# Mutating a minibinder against the Prochlorococcus secreted pentapeptide repeats protein

The target is the secreted pentapeptide repeats protein from Prochlorococcus.

Target sequence: MFKRLLFFVSAVLFFFYPLPAYSALDYGKQTLIGSDFSNIDLKGATFYLSDLQNSDFSGSDLQGASFFDAKLENANLSNTNMRDVTMDAAILNGANLSNSILEGAFAYNAKFENVIIEGADFTDVLIANDVRNKLCLIANGINSVTNKKTSETLDC

Starting binder sequence: SEKEKAEVLKKNRELSKELKDIVKKQGLTVDPKDPDSKKLKKKYEDFLKEIDELLEKDPEDPLFQAEKRFVEEVLKLFE

Structure prediction before any mutation:
């Protein structure tokens, strides 16, 4: 109840009031374990330093969002628009990235152990070479929106 | 302030785009002798200075502390 009320107030203010010159959606430094952020517009939202373990972002629009230094272990990020997200130093271990669009994302020092990436689009993602090589070992599928093969977007 | 935090996040995003471009051009590495790399290194050093000034005013701000740690890690790429 409390978590949904806080989230609903933020969403309502976003729809009915023009945004100021800076981001209005700030979930930084929050303990949001197991939170439901599915199927919503989160463009430009900030989740920096937040604990988002087991959270559900599936189907959401996260274009330009920031997950800088966020804990995303076992999060559901499937079917998301993550174009141009910043997730540097984020921990994505065990996360589901299937059919996500990560085009242009910045993920330097992000951790991707045991992730699901079937159909994920990694076009122009900045990731460390050792991470890219590990992801290439499990890359499969084709993104249903961009029609790109996951392996080809990683330059495998 | 919230305005200062927004400016730090904006600067991070701008420099990260430049870093991505350099890393892509240089074969997913950074050549510290390349003139574009040296120029970007200077921009990150200046950004670190700005973050340090913000931390003098608000030493416990976790965004500025995290940004400082990230910029220090990025600067290691240019060594």
């Amino acid at each position: 109840m409390f978590k949904r009320l806080l989230f609903f107030v933020s969403a309502v203010l976003f729809f009915f009031y023009p945004l100021p010159a800076y981001s209005a959606l700030d979930y930084g430094k929050q303990t949001l374990i197991g939170s439901d952020f599915s199927n919503i517009d989160l463009k430009g939202a900030t989740f920096y330093l937040s604990d988002l373990q087991n959270s559900d972002f599936s189907g959401s629009d996260l274009q330009g969002a920031s997950f800088f230094d966020a804990k995303l272990e076992n999060a559901n990020l499937s079917n998301t628009n993550m174009r141009d997200v910043t997730m540097d130093a984020a921990i994505l271990n065990g996360a589901n990235l299937s059919n996500s669009i990560l085009e242009g994302a910045f993920a330097y020092n992000a951790k991707f152990e045991n992730v699901i990436i079937e159909g994920a689009d990694f076009t122009d993602v900045l990731i460390a070479n050792d991470v890219r090589n590990k992801l290439c070992l499990i890359a499969n599928g084709i993104n249903s929106v961009t029609n790109k093969k996951t392996s080809e977007t990683l330059d495998c | 302030s919230e305005k200062e935090k927004a400016e730090v996040l904006k600067k991070n995003r701008e420099l990260s785009k430049e870093l991505k471009d350099i890393v892509k051009k240089q074969g997913l590495t950074v050549d510290p002798k390349d003139p574009d790399s040296k120029k970007l290194k200077k921009k990150y050093e200046d950004f670190l200075k700005e973050i340090d000034e913000l931390l003098e005013k608000d030493p416990e701000d976790p965004l500025f502390q995290a940004e400082k740690r990230f910029v220090e890690e990025v600067l290691k790429l240019f060594e």

All structures and binding effects described here are computed predictions, and none has been measured.

## 1. L63F

Relative to the starting binder, which serves as the first template, L63F is predicted to bind worse. The mutation replaces a leucine in the binder's helix 3 with a larger aromatic side chain. Neither version is placed reliably on the target, so no contact explains the drop.

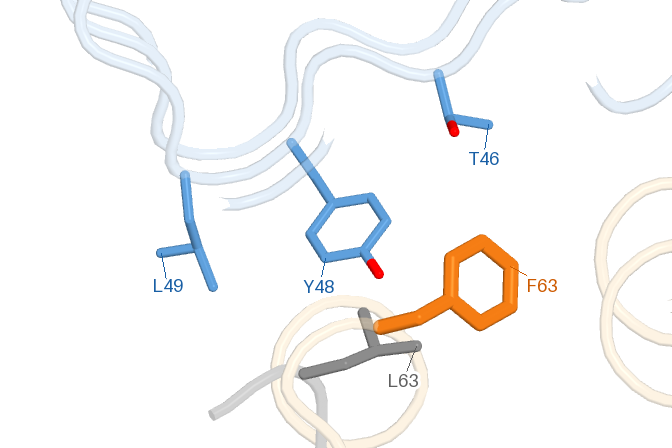
L63F is shown with the old side chain in gray, the new one in orange, and target T46, Y48 and L49 in blue. The close-ups each come from a single predicted structure, whose polar contacts are dashed; the text goes by what most predictions agree on, which may be fewer bonds.

## 2. R69K

After R69K, the predicted affinity for the target is lower. Lysine keeps the positive charge at this helix 3 position but offers fewer hydrogen-bond donors. The binding mode is uncertain before and after, which leaves the cause open. The template keeps R69.

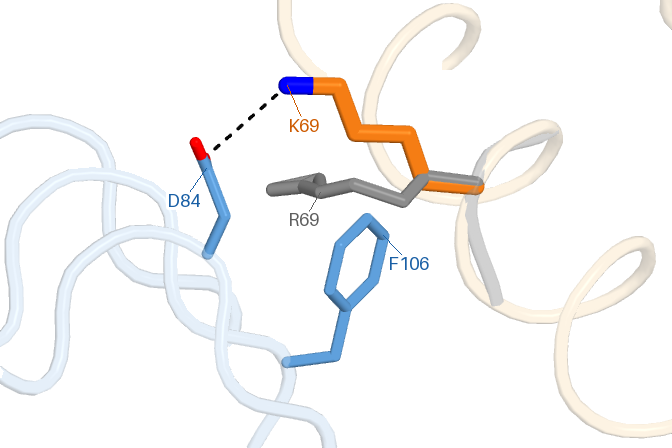
R69K appears with target D84 and F106, with the old binder overlaid on the new pose.

## 3. L19K and E73S

Computed against the template, L19K with E73S comes out negative for binding. Helix 1 trades a hydrophobic side chain for a charged one, and helix 3 loses an acid. Without a trustworthy pose, neither mutation can be singled out, and both are dropped.

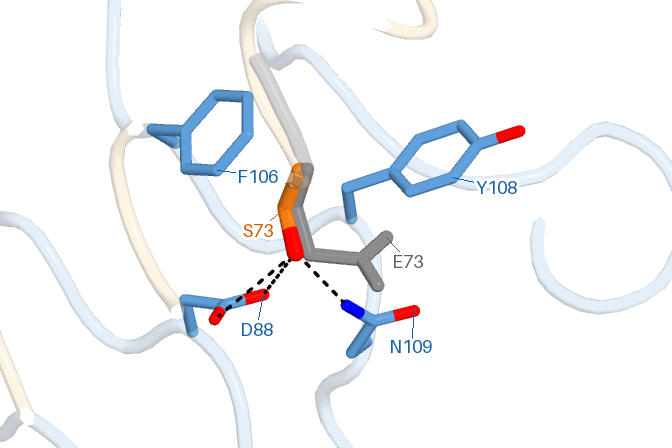
E73S is drawn with target D88, F106, Y108 and N109, with the old binder overlaid on the new pose.

## 4. F70L and L77F

Note: F70L with L77F is expected to weaken the complex. Together they move an aromatic ring about two turns along helix 3. The binder's placement remains unresolved, so there are no dependable contacts to compare. The template is unchanged.

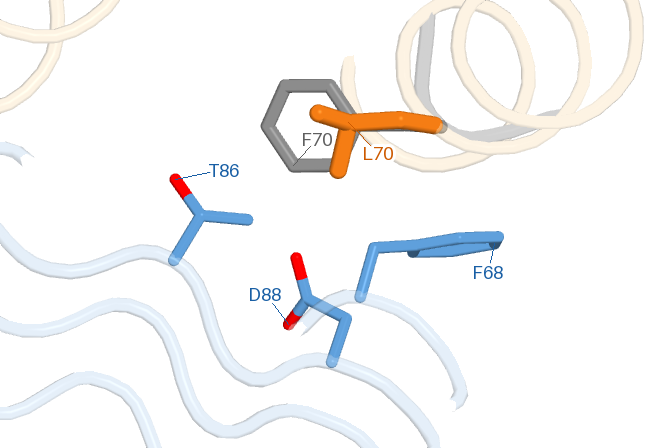
F70L is shown with target F68, T86 and D88, with the old binder superimposed on the new pose.

## 5. S16T

Relative to the template, S16T is predicted to bind worse. Threonine keeps the hydroxyl but adds a beta branch, which helices generally tolerate less well. That could matter in helix 1, although the poses are too uncertain to supply an explanation. S16 stays.

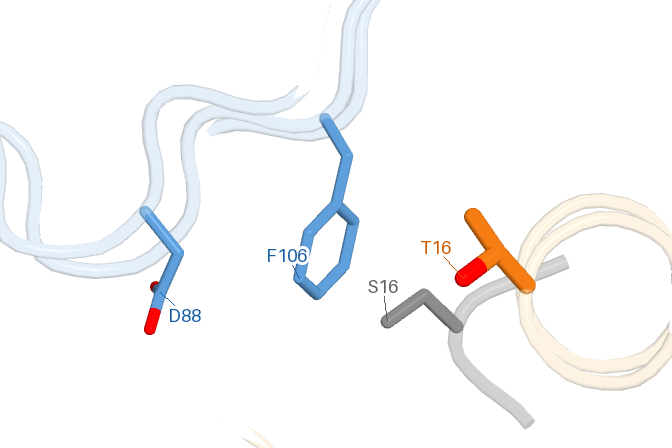
S16T is drawn with target D88 and F106.

## 6. L63M

After L63M, the modelled affinity is lower. Flexible methionine, like aromatic phenylalanine, ranks below leucine at this helix 3 position. A preference for leucine's shape is possible, but no reliable contacts support that inference here. L63 stays.

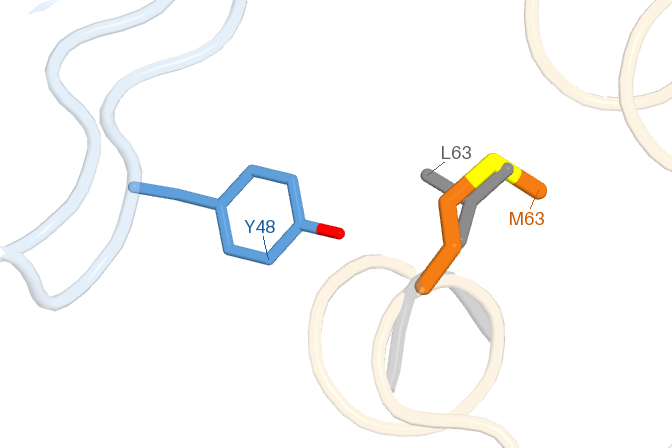
L63M appears with target Y48, with the old binder overlaid on the new pose.

## 7. F70R

The computed outcome of F70R against the template is negative for binding. A hydrophobic ring in helix 3 gives way to a long, positive side chain. Mutant 4 also removes this ring, so it may be useful, though neither mutant has a well-defined binding mode. F70 stays.

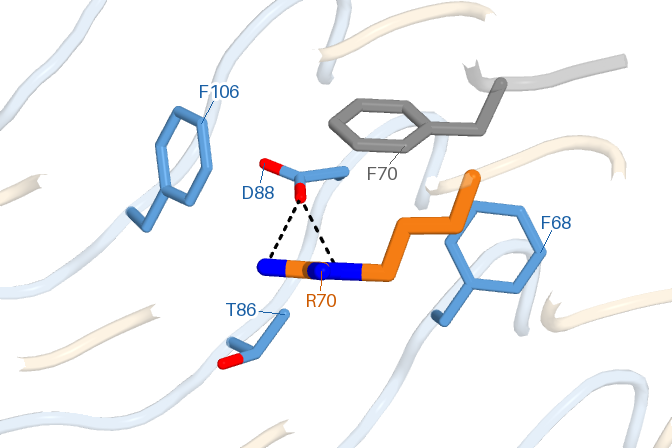
F70R is shown with target F68, T86, D88 and F106.

## 8. E73Q

Note: E73Q is expected to weaken the complex. Glutamine removes a negative charge from helix 3 while keeping nearly the same shape. Neither model establishes where that charge sits relative to the target, and the mutation is set aside.

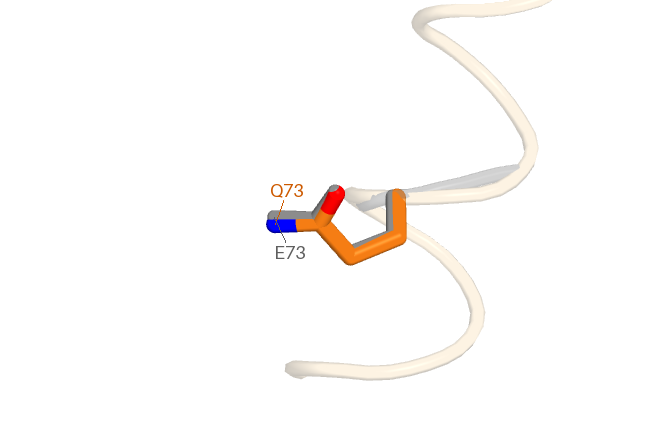
E73Q is shown with the old binder overlaid on the new pose and no target residue near enough to draw.

## 9. K24R

Relative to the template, K24R is predicted to bind worse. This helix 1 mutation preserves the charge and enlarges the group that carries it. The placement is again too doubtful to explain the result, and the starting binder remains the template.

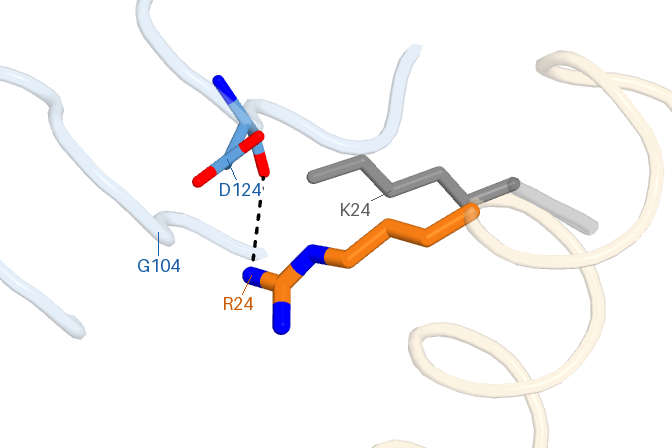
K24R is drawn with target G104 and D124.

## 10. K20R

After K20R, the predicted affinity is much higher. With lysine at this helix 1 position, the binder has no reliable placement. With arginine it gains one: R20 forms a salt bridge with target D84, hydrogen-bonds to the backbone of target G104, and rests against target G104, F106 and L126.

Arginine's flat guanidinium group can donate hydrogen bonds in several directions while lying against nonpolar surface. That probably suits a site combining an acid, exposed backbone and an aromatic ring better than lysine's compact amine does. The same substitution at position 24 ranks worse, so the benefit depends on the site. This mutant becomes the template.

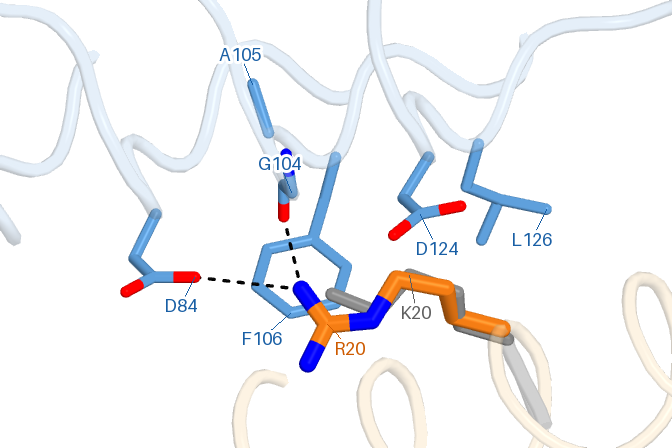
K20R is shown with target D84, G104, A105, F106, D124 and L126.

## 11. E2K

Computed against the new template, E2K is negative for binding. Near the start of helix 1, binder E2 lies close to the like-charged target D26, whereas K2 only grazes that residue and forms no salt bridge. Removing a repulsion would ordinarily help, so these contacts do not explain the loss. The template keeps E2.

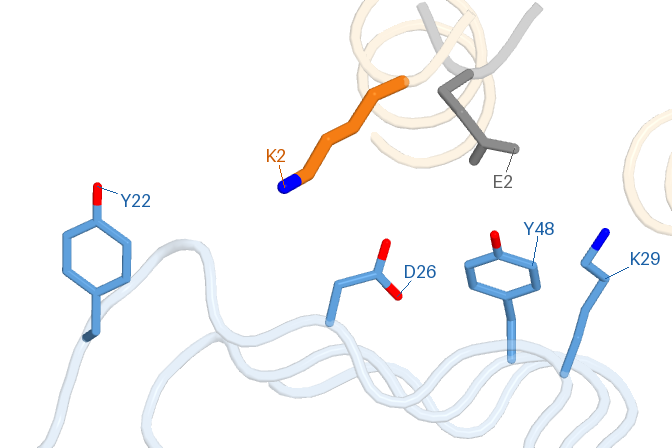
E2K is drawn with target Y22, D26, K29 and Y48.

## 12. R20K and E73R

Note: R20K with E73R is expected to weaken the complex greatly. In the template, R20 ties helix 1 to target D84, G104, F106 and L126, while E73 in helix 3 only brushes target Y108 and N109. The mutant loses its well-defined pose.

R20K undoes the large gain of mutant 10 and is probably enough to account for this. The separate effect of E73R is unknown, and neither mutation is kept.

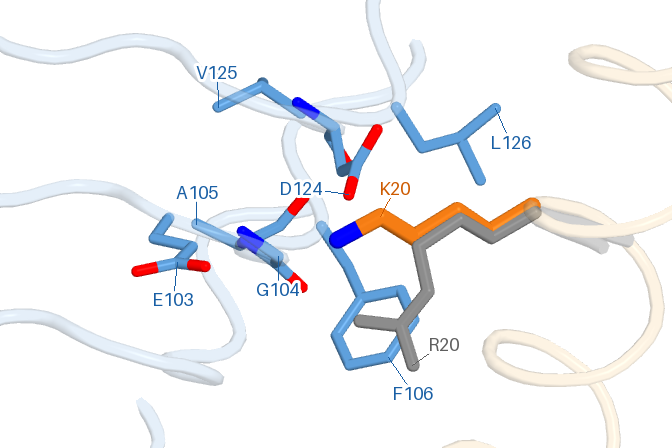
R20K appears with target residues including G104, F106, D124 and L126, with the mutant overlaid on the template's pose.

## 13. N12F and R13W

Relative to the template, N12F with R13W is predicted to bind far worse. Both positions are in helix 1. Binder N12 makes marginal contact with target F68, while R13 lies against target G64 and hydrogen-bonds to target T86 and the backbone of target D84. With the two aromatic replacements, the binder can no longer be placed confidently.

Lost hydrogen bonds, added bulk or both could be responsible, and the pair does not reveal which position matters more. Both mutations are dropped.

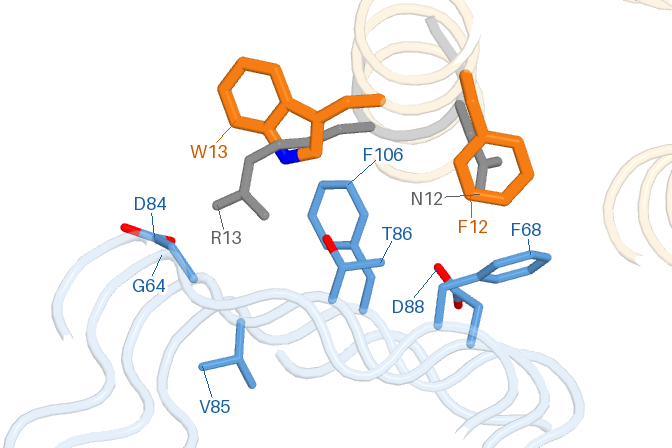
N12F and R13W are shown with target residues including G64, F68, D84, T86 and D88.

## 14. R13K and R20K

After R13K and R20K, the modelled affinity is much lower. In the template, these helix 1 arginines both reach target D84, R13 at its backbone and R20 at its side chain. They also hydrogen-bond to target T86 and G104, respectively. The double lysine mutant has no dependable binding mode.

Since the charge is preserved, arginine's shape and hydrogen bonding seem to matter, at least at position 20. R13K is not tested alone. The template retains both arginines.

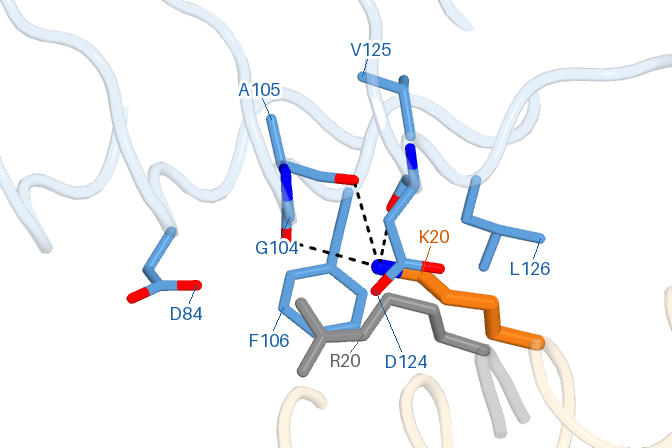
R20K is drawn with target residues including D84, G104, F106 and L126.

## 15. E2F and L28K

The computed outcome of E2F with L28K against the template is about flat for binding. F2 removes the helix 1 acid near target D26 but makes little contact itself. In a binder loop, K28 retains leucine's backbone hydrogen bond to target N129 and its packing against target R132.

K28 also gains packing and a salt bridge with target D155, but brings a positive charge close to target R132. The attraction and repulsion may offset each other, though E2F could contribute too. The template stays.

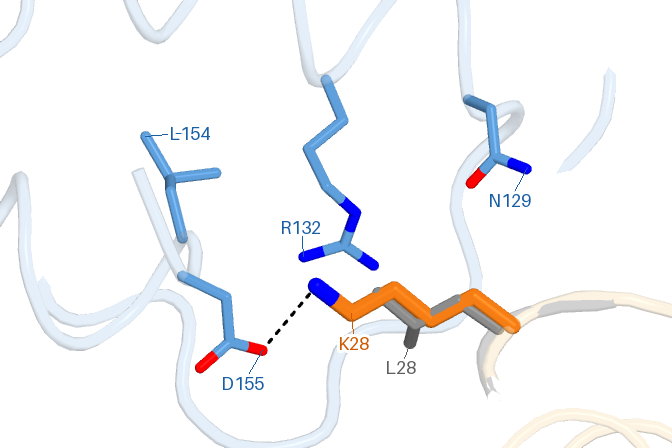
L28K is shown with target N129, R132, L154 and D155.

## 16. K5E

Note: K5E is expected to strengthen the complex greatly. In helix 1, K5 sits near another positive residue, target K29. E5 instead forms a salt bridge with that lysine and a hydrogen bond to target Y48. The close approach of like charges between binder E2 and target D26 also disappears.

The likely explanation is that one charge reversal turns repulsion into attraction and supplies a hydrogen-bond acceptor for the tyrosine. The mutant becomes the template, now carrying K5E and K20R.

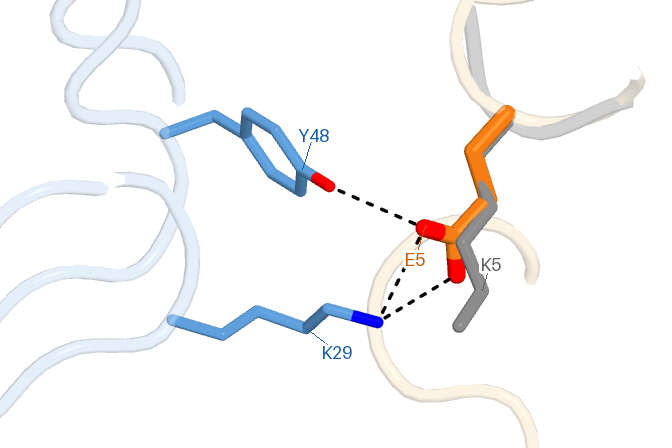
K5E is drawn with target K29 and Y48.

## 17. L28R and V74I

Relative to the template, L28R with V74I is predicted to bind about the same. R28 behaves like K28 in the loop: it keeps the backbone hydrogen bond to target N129, adds packing and a salt bridge with target D155, and lies against the like-charged target R132. In helix 3, I74 contacts target Y108, as valine does.

The result again fits a balance of attraction and repulsion at position 28, although the two mutations are not separated. Neither is carried forward.

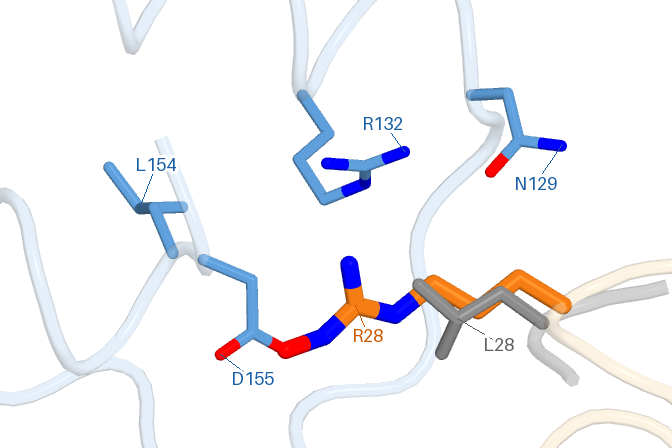
L28R is shown with target N129, R132, L154 and D155.

## 18. E2K and E67M

After E2K and E67M, the predicted affinity is higher. In this template, E2 of helix 1 forms a salt bridge with target R4, and K2 pairs with target D26 instead. In helix 3, M67 lies against target F68, as E67 does, but offers a nonpolar side chain that may suit the ring better.

Elsewhere, binder N12 gains a hydrogen bond to target D88. Binder A66 loses its contact with target F68, and binder R69 loses its salt bridge with target D69.

E2K alone ranks worse in mutant 11, where the template lacks E5 and K2 forms no salt bridge. The present gain could come from M67, from K2 in its new setting, or from both. The two mutations are kept.

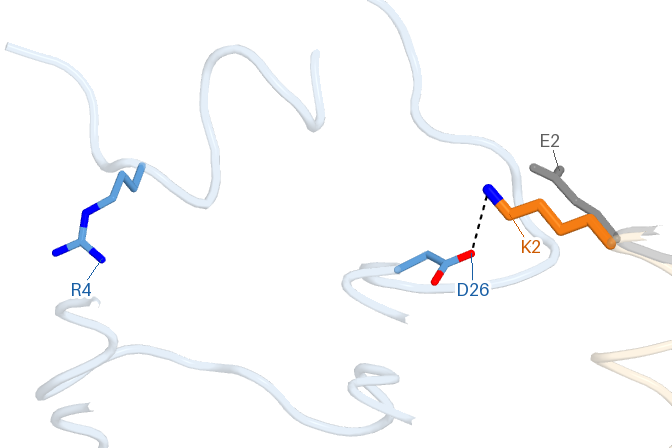
E2K is drawn with target R4 and D26.

## Final design

Mutant 18 is the best design of the series. It carries E2K, K5E, K20R and E67M, has a confidently modelled interface, and is predicted to bind far better than the starting binder.

Final binder sequence: SKKEEAEVLKKNRELSKELRDIVKKQGLTVDPKDPDSKKLKKKYEDFLKEIDELLEKDPEDPLFQAMKRFVEEVLKLFE

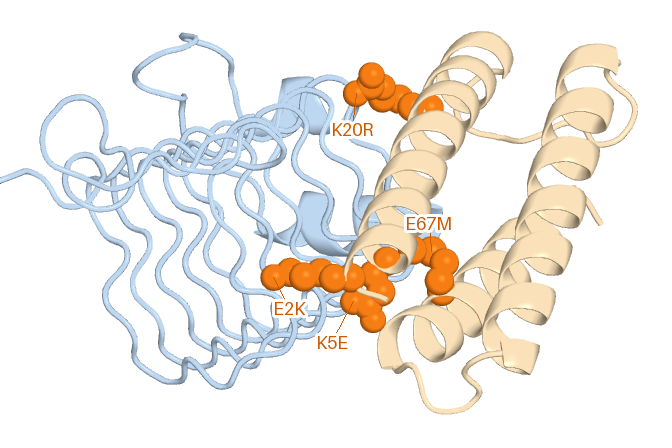
The whole final complex is shown with the target in pale blue, the binder in pale orange, and side chains that differ from the start as orange spheres.

## What the predictions favor

The clearest preferences lie on binder helix 1, where single mutations give large predicted gains. Position 20 favors arginine, which engages target D84, G104, F106 and L126. Position 5 favors glutamate opposite target K29 and Y48. Between them, binder R13 hydrogen-bonds to target T86 and the backbone of target G64, A65 and D84, and binder N12 reaches target D88. Lysines at binder positions 2 and 24 pair with target D26 and D124, though K2 is favored only in a design that also has E5 and M67.

The target's aromatic and aliphatic patches are met largely by nonpolar side chains. Binder L9 and L63 cover target Y48 and F68, and binder M67 and F70 also meet F68. Binder F70, V74 and L77 lie along target Y108, while binder L19 and V23 cover target L126. Most of these roles rest on the final model and are not tested individually.

The predictions argue against lysine at binder position 20 or 5, paired bulky aromatics at 12 and 13, and, on the uncertainly placed starting binder, the tested replacements of L63 and F70. A positive residue at position 28 shows no evident benefit, probably because its salt bridge to target D155 comes with a like charge next to target R132.